Side-chain changes in a minibinder against a putative Se/S carrier protein-like domain

The target was a putative Se/S carrier protein-like domain-containing protein from Thermotogota, possibly a single domain of it. The site examined was a surface of helices, strands and loops that mixes hydrophobic, polar and charged side chains.

The target sequence was: MADTLDLDGLLIISQKEVYEALRILSSESLFTKLFPTPPTVFAGCSISLAMKATDLKKAKEILENNGVKVLKVVYLNKNVIGEFYDCSGY

The starting design, an 89-residue minibinder, was: SIQEQYEKVFLLLIPQITKLLKRIQQKLDNGELSKKKIKNKIYVLTMFEENLDIGIKQAKKRGFKKIVKLFKDLKKKIRKLIKKLKRKQ

Computed backbone of the complex, before any changes:
Amino acid sequence: MADTLDLDGLLIISQKEVYEALRILSSESLFTKLFPTPPTVFAGCSISLAMKATDLKKAKEILENNGVKVLKVVYLNKNVIGEFYDCSGY
Amino acid sequence: SIQEQYEKVFLLLIPQITKLLKRIQQKLDNGELSKKKIKNKIYVLTMFEENLDIGIKQAKKRGFKKIVKLFKDLKKKIRKLIKKLKRKQ
């Protein structure tokens, strides 16, 4: 079962749609959390969705099938993402 | 509404960042952070400070004055904690 220690991917989505995207992915049983977008990754959106990198392709397909456009798919060091969620084991 | 969804997304971040700051401060006070861990915390906090600058700009543009104040207050706390961490580095 996925947890915040395993999060190493981001979906960049329009700020108008990021909350709806979170709802859709959660309803599909994909572990997803809101994450502050690093400006070096994408300066136009302050909030993105963190997921396991292995789920990103499926998540993108699900979102696009529901009319939500994914602007960018990004891989990050999981120590960065896990720190935000206060994961033990650093 | 779209405006309410924007506001909700911003509000969800505040408690998460606040919890992060509290836990880092506690670990620092308890002597639980190695020099390597301190370096990682500084990097992460710097990234979140930069994200808050973007969030403040966006919240100002949308007229979310309460969120602007809350983000500015968080930014001050982040900067203070970064300074404390750098002294221990």
């Amino acid at each position: 079962m996925a947890d915040t220690l395993d999060l190493d991917g981001l979906l960049i989505i329009s700020q108008k749609e990021v909350y709806e995207a979170l709802r859709i992915l959660s309803s599909e049983s994909l572990f997803t959390k809101l994450f502050p977008t690093p400006p070096t990754v994408f300066a136009g959106c302050s909030i993105s969705l963190a997921m396991k990198a292995t789920d990103l392709k499926k998540a993108k397909e699900i979102l696009e099938n529901n009319g939500v456009k994914v602007l960018k798919v990004v891989y990050l060091n999981k120590n960065v993402i896990g720190e935000f969620y206060d994961c033990s084991g650093y | 509404s779209i405006q309410e969804q924007y506001e909700k997304v911003f509000l969800l971040l505040i408690p998460q960042i606040t919890k992060l700051l509290k836990r880092i401060q506690q670990k620092l006070d308890n002597g639980e952070l190695s020099k390597k861990k301190i370096k990682n915390k500084i990097y992460v906090l710097t990234m979140f400070e930069e994200n808050l600058d973007i969030g403040i700009k966006q919240a100002k543009k949308r007229g979310f004055k309460k969120i602007v104040k809350l983000f500015k207050d968080l930014k001050k706390k982040i900067r203070k904690l970064i300074k404390k961490l750098k002294r221990k580095q």

All structures and binding outcomes were computational predictions, and none was measured. Each mutant was compared with the parent sequence, meaning the best design up to that point. The starting design could not be placed reliably on the target.

Y6F+L13M, both in binder helix 1, likely gave a poorer binder than the parent sequence. The changes removed a hydroxyl and made a branched side chain flexible, but with no reliable placement before or after, contacts could not explain the loss.

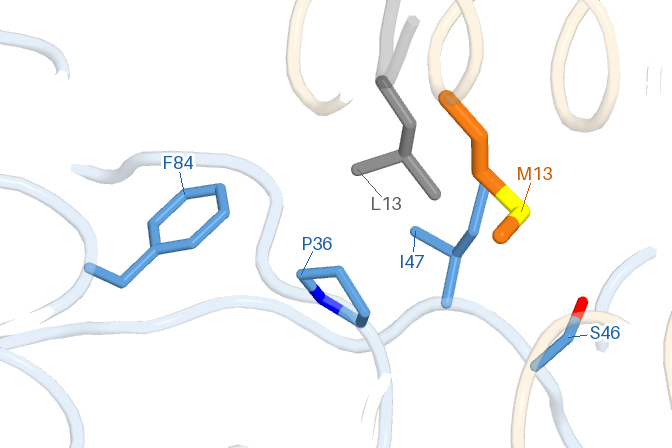
L13M is shown with the old side chain in gray, the new one in orange and target Pro36, Ser46, Ile47 and Phe84 in blue. Here and below, any dashes link polar atoms that lie close in one sampled model; the discussion ignores those that don't recur across predictions.

Under F10N+L20E+V44K, the interface was predicted to become weaker. Hydrophobic residues in binder helices 1 and 2 became polar or charged, perhaps removing surface suited to burial, although the binding mode remained undefined.

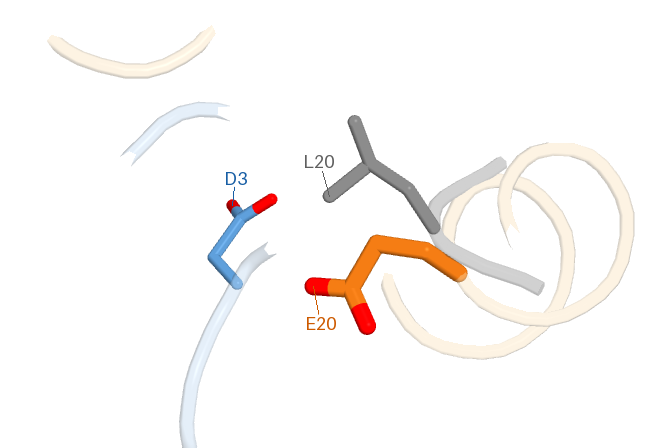
L20E is shown with target Asp3, the old binder laid onto the new pose.

In the Y6T+L20K+K37I+N40L mutant, predicted recognition of the target was poorer. Binder helix 1 lost hydrophobic bulk while helix 2 gained it, and no dependable arrangement emerged to show which mattered.

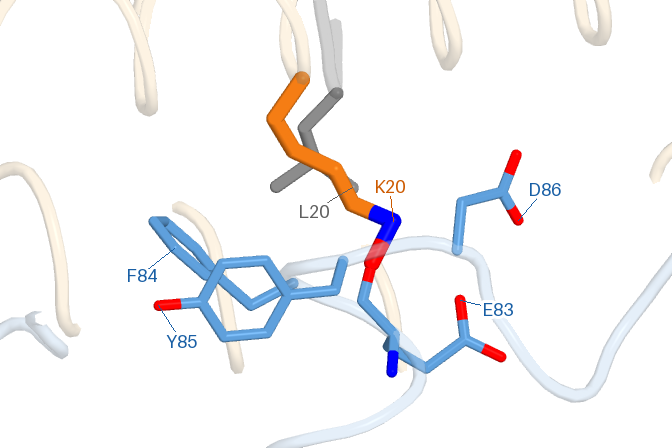
L20K is shown with target Glu83, Phe84, Tyr85 and Asp86.

K8F+G55Y+Q58L likely made a poorer binder. Adding aromatic rings to binder helices 1 and 2, and leucine to helix 2, left the placement uncertain, suggesting that extra hydrophobic surface was not enough in itself.

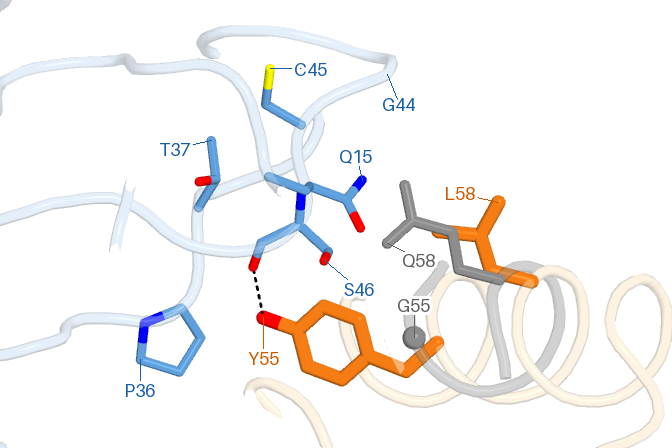
Q58L and G55Y are shown with target Gln15, Pro36, Thr37 and Gly44 to Ser46.

Under Y6L+K19Q+K37P+I54K, the interface was expected to weaken. Proline may have disturbed binder helix 2, but there were no trustworthy contacts to interpret. The starting design remained the parent sequence.

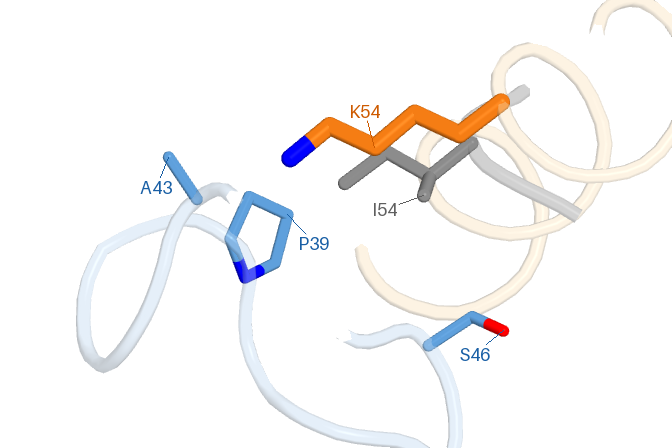
I54K is shown with target Pro39, Ala43 and Ser46.

In the Q16E+L20F+V44I mutant, predicted recognition was far better, and it became the parent sequence. The binder now took a defined position. In its helix 1, Glu16 lay against target Phe84 and Tyr85, and Phe20 against target Glu83 and Phe84, while Ile44 in its helix 2 met target Val80. The larger hydrophobic side chains plausibly helped anchor both helices on this partly aromatic patch, though no change was tested alone.

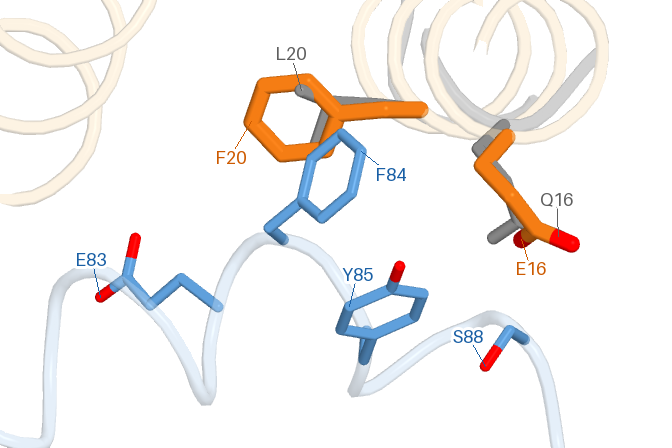
Q16E and L20F are shown with target Glu83, Phe84, Tyr85 and Ser88.

L13F+N40G+A55 substitution (L13F+N40G+G55A) likely gave a far poorer binder and was discarded. Binder Leu13 had rested on target Leu34, Pro36 and Ile47; phenylalanine exchanged Leu34 for Phe35. Binder Gly40 lost the asparagine's hydrogen bond to target Glu83, while position 55 still only grazed target Ser46. Binder Glu16 and Phe48 also parted from target Tyr85 and Phe35, respectively. Crowding by the new ring, the missing bond or a glycine-loosened helix could each have contributed.

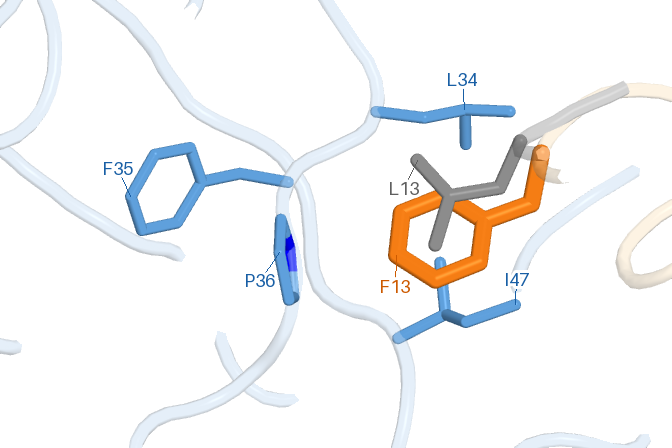
L13F is shown with target Leu34, Phe35, Pro36 and Ile47.

Under F10Y+L12M, the interface was predicted to become stronger, and both helix 1 changes were kept. Binder Tyr10 preserved the ring contact with target Ile47 and added a hydrogen bond to target Ser46. Binder Met12 lay against target Tyr19 and Leu34, as leucine had. Either the added bond or methionine's more adaptable fit could account for the gain.

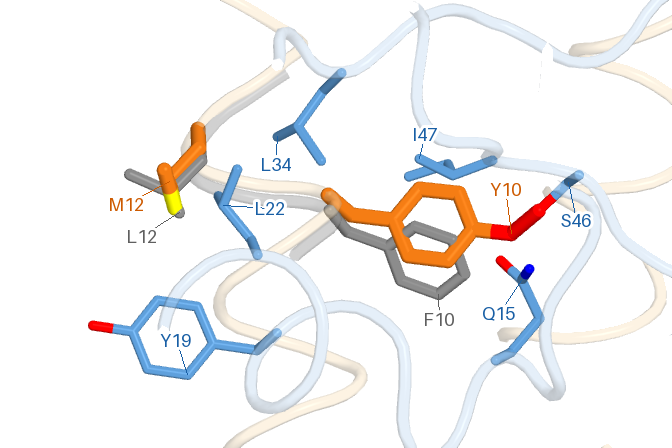
L12M and F10Y are shown with target Tyr19, Leu34, Ser46 and Ile47.

In the I2K+Q5G+F48V mutant, modelled recognition was better, and the changes were carried forward. Binder position 2 traded contact with target Lys16 for a salt bridge to target Glu17, while binder Gly5 largely withdrew from target Tyr19. In binder helix 2, Val48 kept target Phe84 but gave up Phe35 and Pro36. Binder Ile44 regained target Val80, and binder Leu13 lost target Leu34 and Phe84. The charge pair, or relief of crowding, may have outweighed the lost packing.

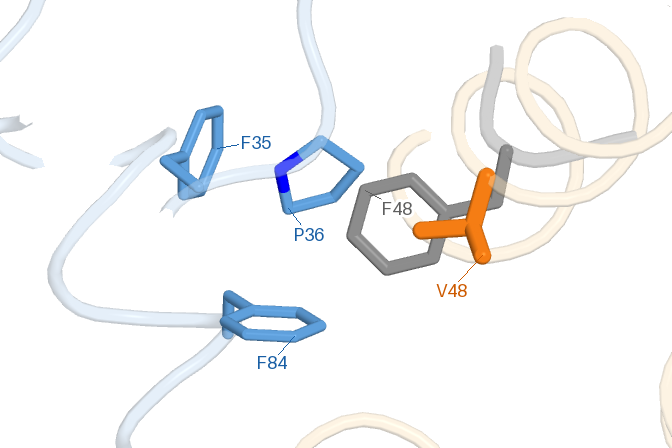
F48V is shown with target Phe35, Pro36 and Phe84.

V9E+F20V+M47L+Q58H likely produced a far poorer binder and was not kept. Binder Glu9 placed a charge where valine had met target Val18, Tyr19 and Ile47, probably a costly burial. Binder Val20 kept target Phe84 but exchanged Glu83 for Tyr85. Binder Leu47 lost methionine's reach to target Phe35 and Pro38, and binder His58 lost glutamine's hydrogen bonds to target Ser46 and the Gly44 backbone. Gains elsewhere, including a salt bridge from binder Glu16 to target Lys33, did not compensate.

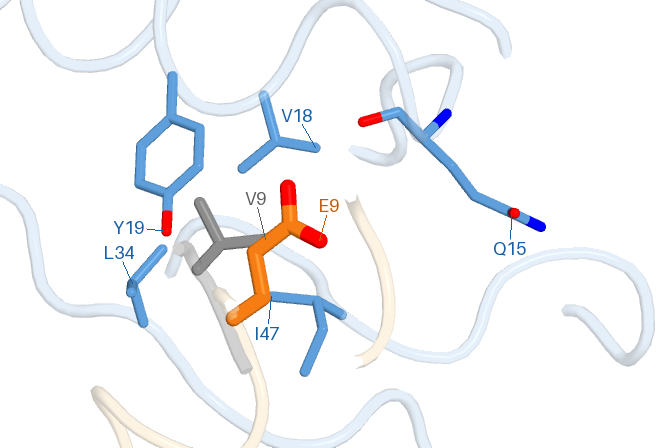
V9E is shown with target Val18, Tyr19, Leu34 and Ile47.

Under V9L+E16V, the interface was expected to become much weaker, so the parent sequence stood. Binder Leu9 kept target Val18 and Tyr19 but met Leu34 instead of Ile47, and binder Val16 touched target Phe84 and Tyr85, as glutamate had. These small shifts hardly explain so large a loss, although position 9 may have little room for a longer side chain.

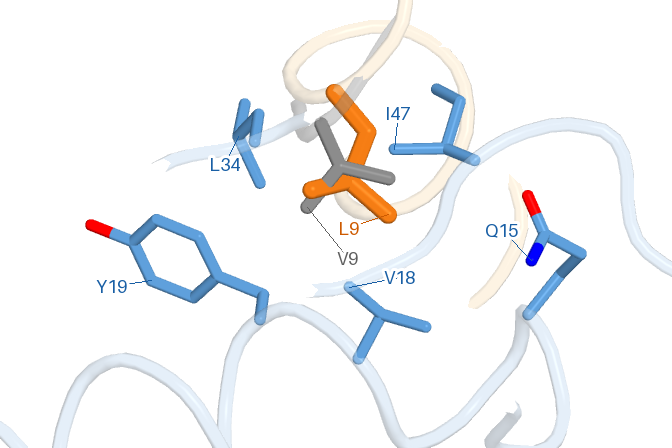
V9L is shown with target Val18, Tyr19, Leu34 and Ile47.

In the E16P+Y43A+I54V mutant, predicted recognition was about unchanged, and the parent sequence was retained. Binder Pro16 still met target Phe84 and Tyr85, suggesting that a charge there was not essential. Binder Ala43 gave up only a glancing contact with target Val80, and binder position 54 moved from target Pro39 and Ala43 to Ser46.

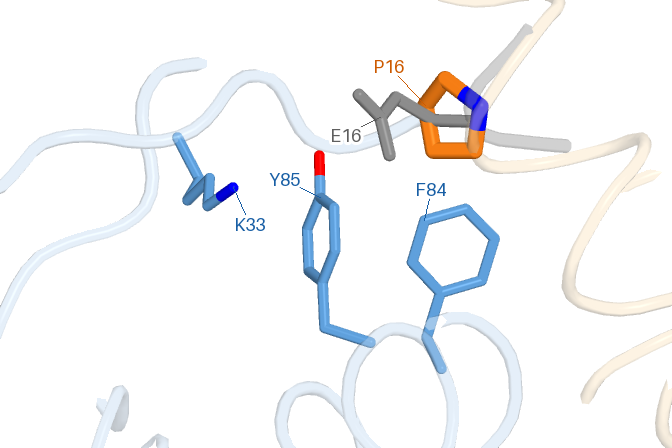
E16P is shown with target Lys33, Phe84 and Tyr85.

Y6F+P15E+Q58E likely made a better binder, which became the parent sequence. Binder Phe6 kept tyrosine's contacts with target Gln15 and Lys16. Binder position 15 stayed clear of the target, but replacing proline may have steadied helix 1. Binder Gln58 had bonded to target Ser46 and the Gly44 backbone; glutamate instead hydrogen-bonded to both the side chain and backbone of that serine and touched target Gln15. A carboxylate is well suited to accepting such bonds from a loop, although its share of the gain was not isolated.

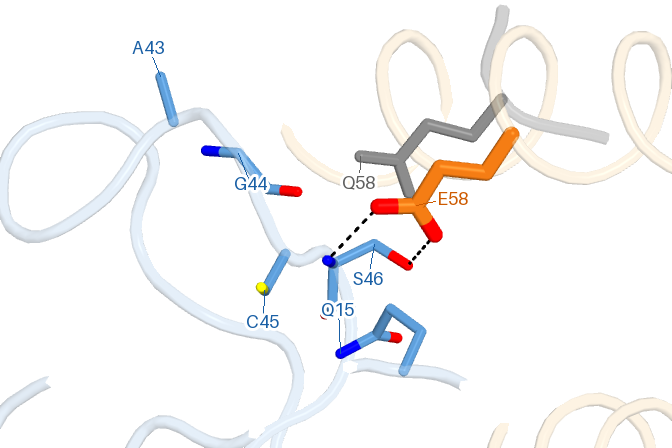
Q58E is shown with target Gln15 and Ala43 to Ser46.

Under G5A+E16D+I44M, the interface was predicted to weaken, and the changes were dropped. Binder Ala5 made firmer contact with target Tyr19. The shorter binder Asp16 gained a hydrogen bond to target Tyr85 but lost the salt bridge to target Lys33 seen in this parent sequence. Binder Met44 kept target Val80 and Phe84 but left Glu83. Nearby, binder Lys41 lost its bond to the target Glu83 backbone and binder Val48 left target Phe84, suggesting that helix 2 sat less snugly.

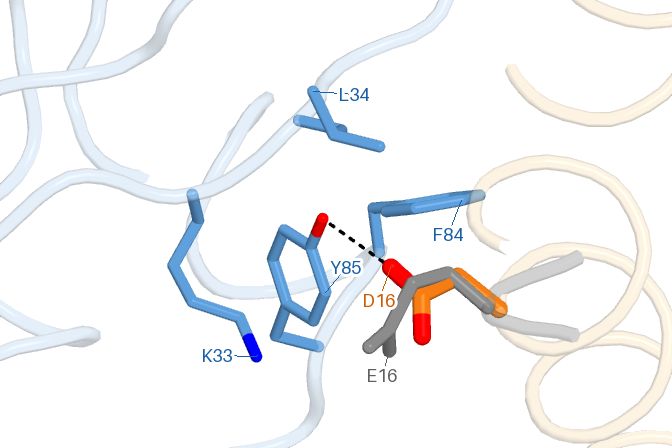
E16D is shown with target Lys33, Leu34, Phe84 and Tyr85.

In the L13M+R23N+K37R+R62E mutant, computed recognition was better, and the changes were adopted. Binder Met13 kept leucine's contacts with target Phe35, Pro36 and Ile47 and extended to Leu34 and Phe84. Binder Arg37 formed salt bridges with target Glu83 and Asp86, where lysine had only brushed the former. Binder Asn23 hydrogen-bonded to target Asp86 in place of arginine's bond to the target Phe84 backbone, and position 62 remained marginal to target Lys16. Fuller packing and charge pairing both offer explanations. L13M had earlier appeared in a losing mutant, so any benefit from it probably depended on context.

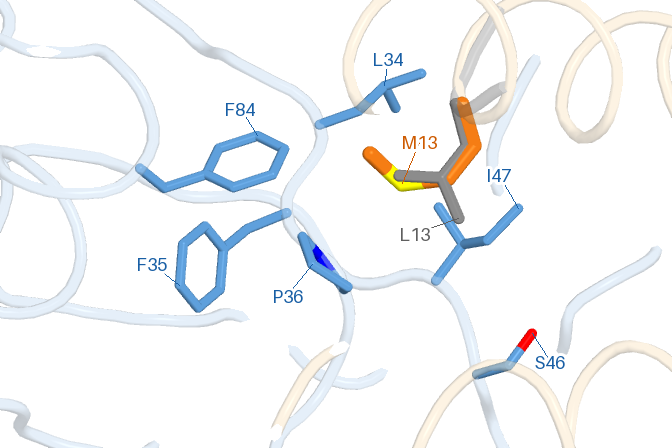
L13M is shown with target Leu34, Phe35, Pro36, Ile47 and Phe84.

Y10S+E16Q likely gave a poorer binder and was set aside. Binder Ser10 scarcely reached target Ile47, which tyrosine had covered, whereas binder Gln16 stayed against target Phe84 and Tyr85. Binder Lys8 also lost its hydrogen bond to target Tyr19, and binder Met13 left target Phe84. The missing ring was a plausible cause, but an effect of position 16 could not be excluded.

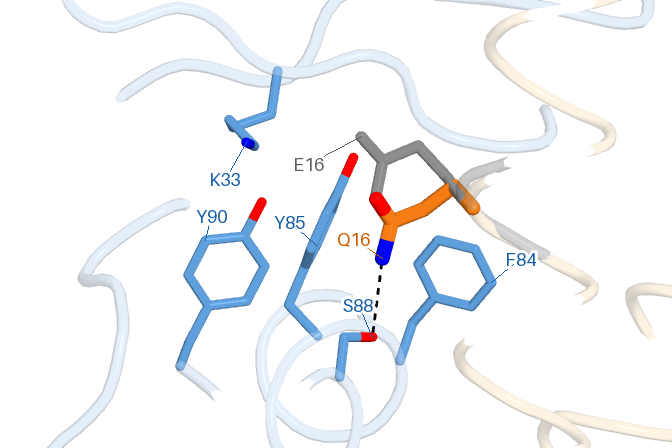
E16Q is shown with target Lys33, Phe84, Tyr85, Ser88 and Tyr90.

Under M13G+E16W+K27S+I44W, the interface was predicted to become far weaker, and the binder could no longer be placed reliably. The changes removed binder Met13 from its hydrophobic patch and binder Lys27 from its salt bridge with target Asp86. They also put tryptophan at two positions that had touched target Phe84, so lost packing and crowding may have acted together.

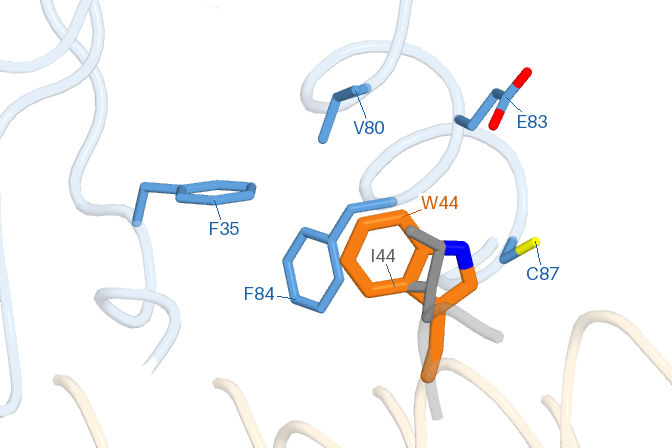
I44W is shown with target Phe35, Val80, Glu83, Phe84 and Cys87.

The best design overall was therefore the L13M+R23N+K37R+R62E mutant, which also carried Q16E+L20F+V44I, F10Y+L12M, I2K+Q5G+F48V and Y6F+P15E+Q58E. Its interface was modelled with confidence, and it was predicted to bind far better than the starting design.

Its sequence was: SKQEGFEKVYLMMIEEITKFLKNIQQKLDNGELSKKRIKNKIYILTMVEENLDIGIKEAKKEGFKKIVKLFKDLKKKIRKLIKKLKRKQ

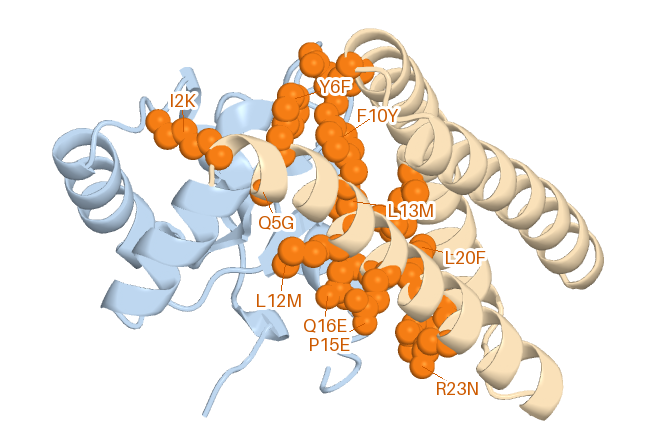
The whole final complex is shown with the target in pale blue, the binder in pale orange and side chains that differ from the start as orange spheres.

The predictions favored two binder helices presenting a hydrophobic center with polar edges. Binder Met13, Ile17, Phe20, Ile44 and Val48 gathered around target Phe84, joined by Glu16, whose charge appeared dispensable. Binder Met13 also spanned target Leu34 to Pro36 and Ile47, and binder Met47 reached target Phe35 and Pro38. Against target Val18, Tyr19, Leu34 and Ile47, the favored binder residues were a small hydrophobic one at position 9, an aromatic one at 10 and a flexible hydrophobic one at 12. At the edges, the predictions favored basic side chains at binder positions 27, 37 and 41 near target Glu83 and Asp86, a hydrogen-bond donor at 23, and an acceptor at 58 facing target Ser46.

They disfavored mutants with charge or extra length at binder position 9, serine at 10, phenylalanine or glycine at 13, lysine, methionine or tryptophan at 44, or lost hydrogen bonds at 40 and 58. Because every mutant combined several changes, each of these preferences remains an inference.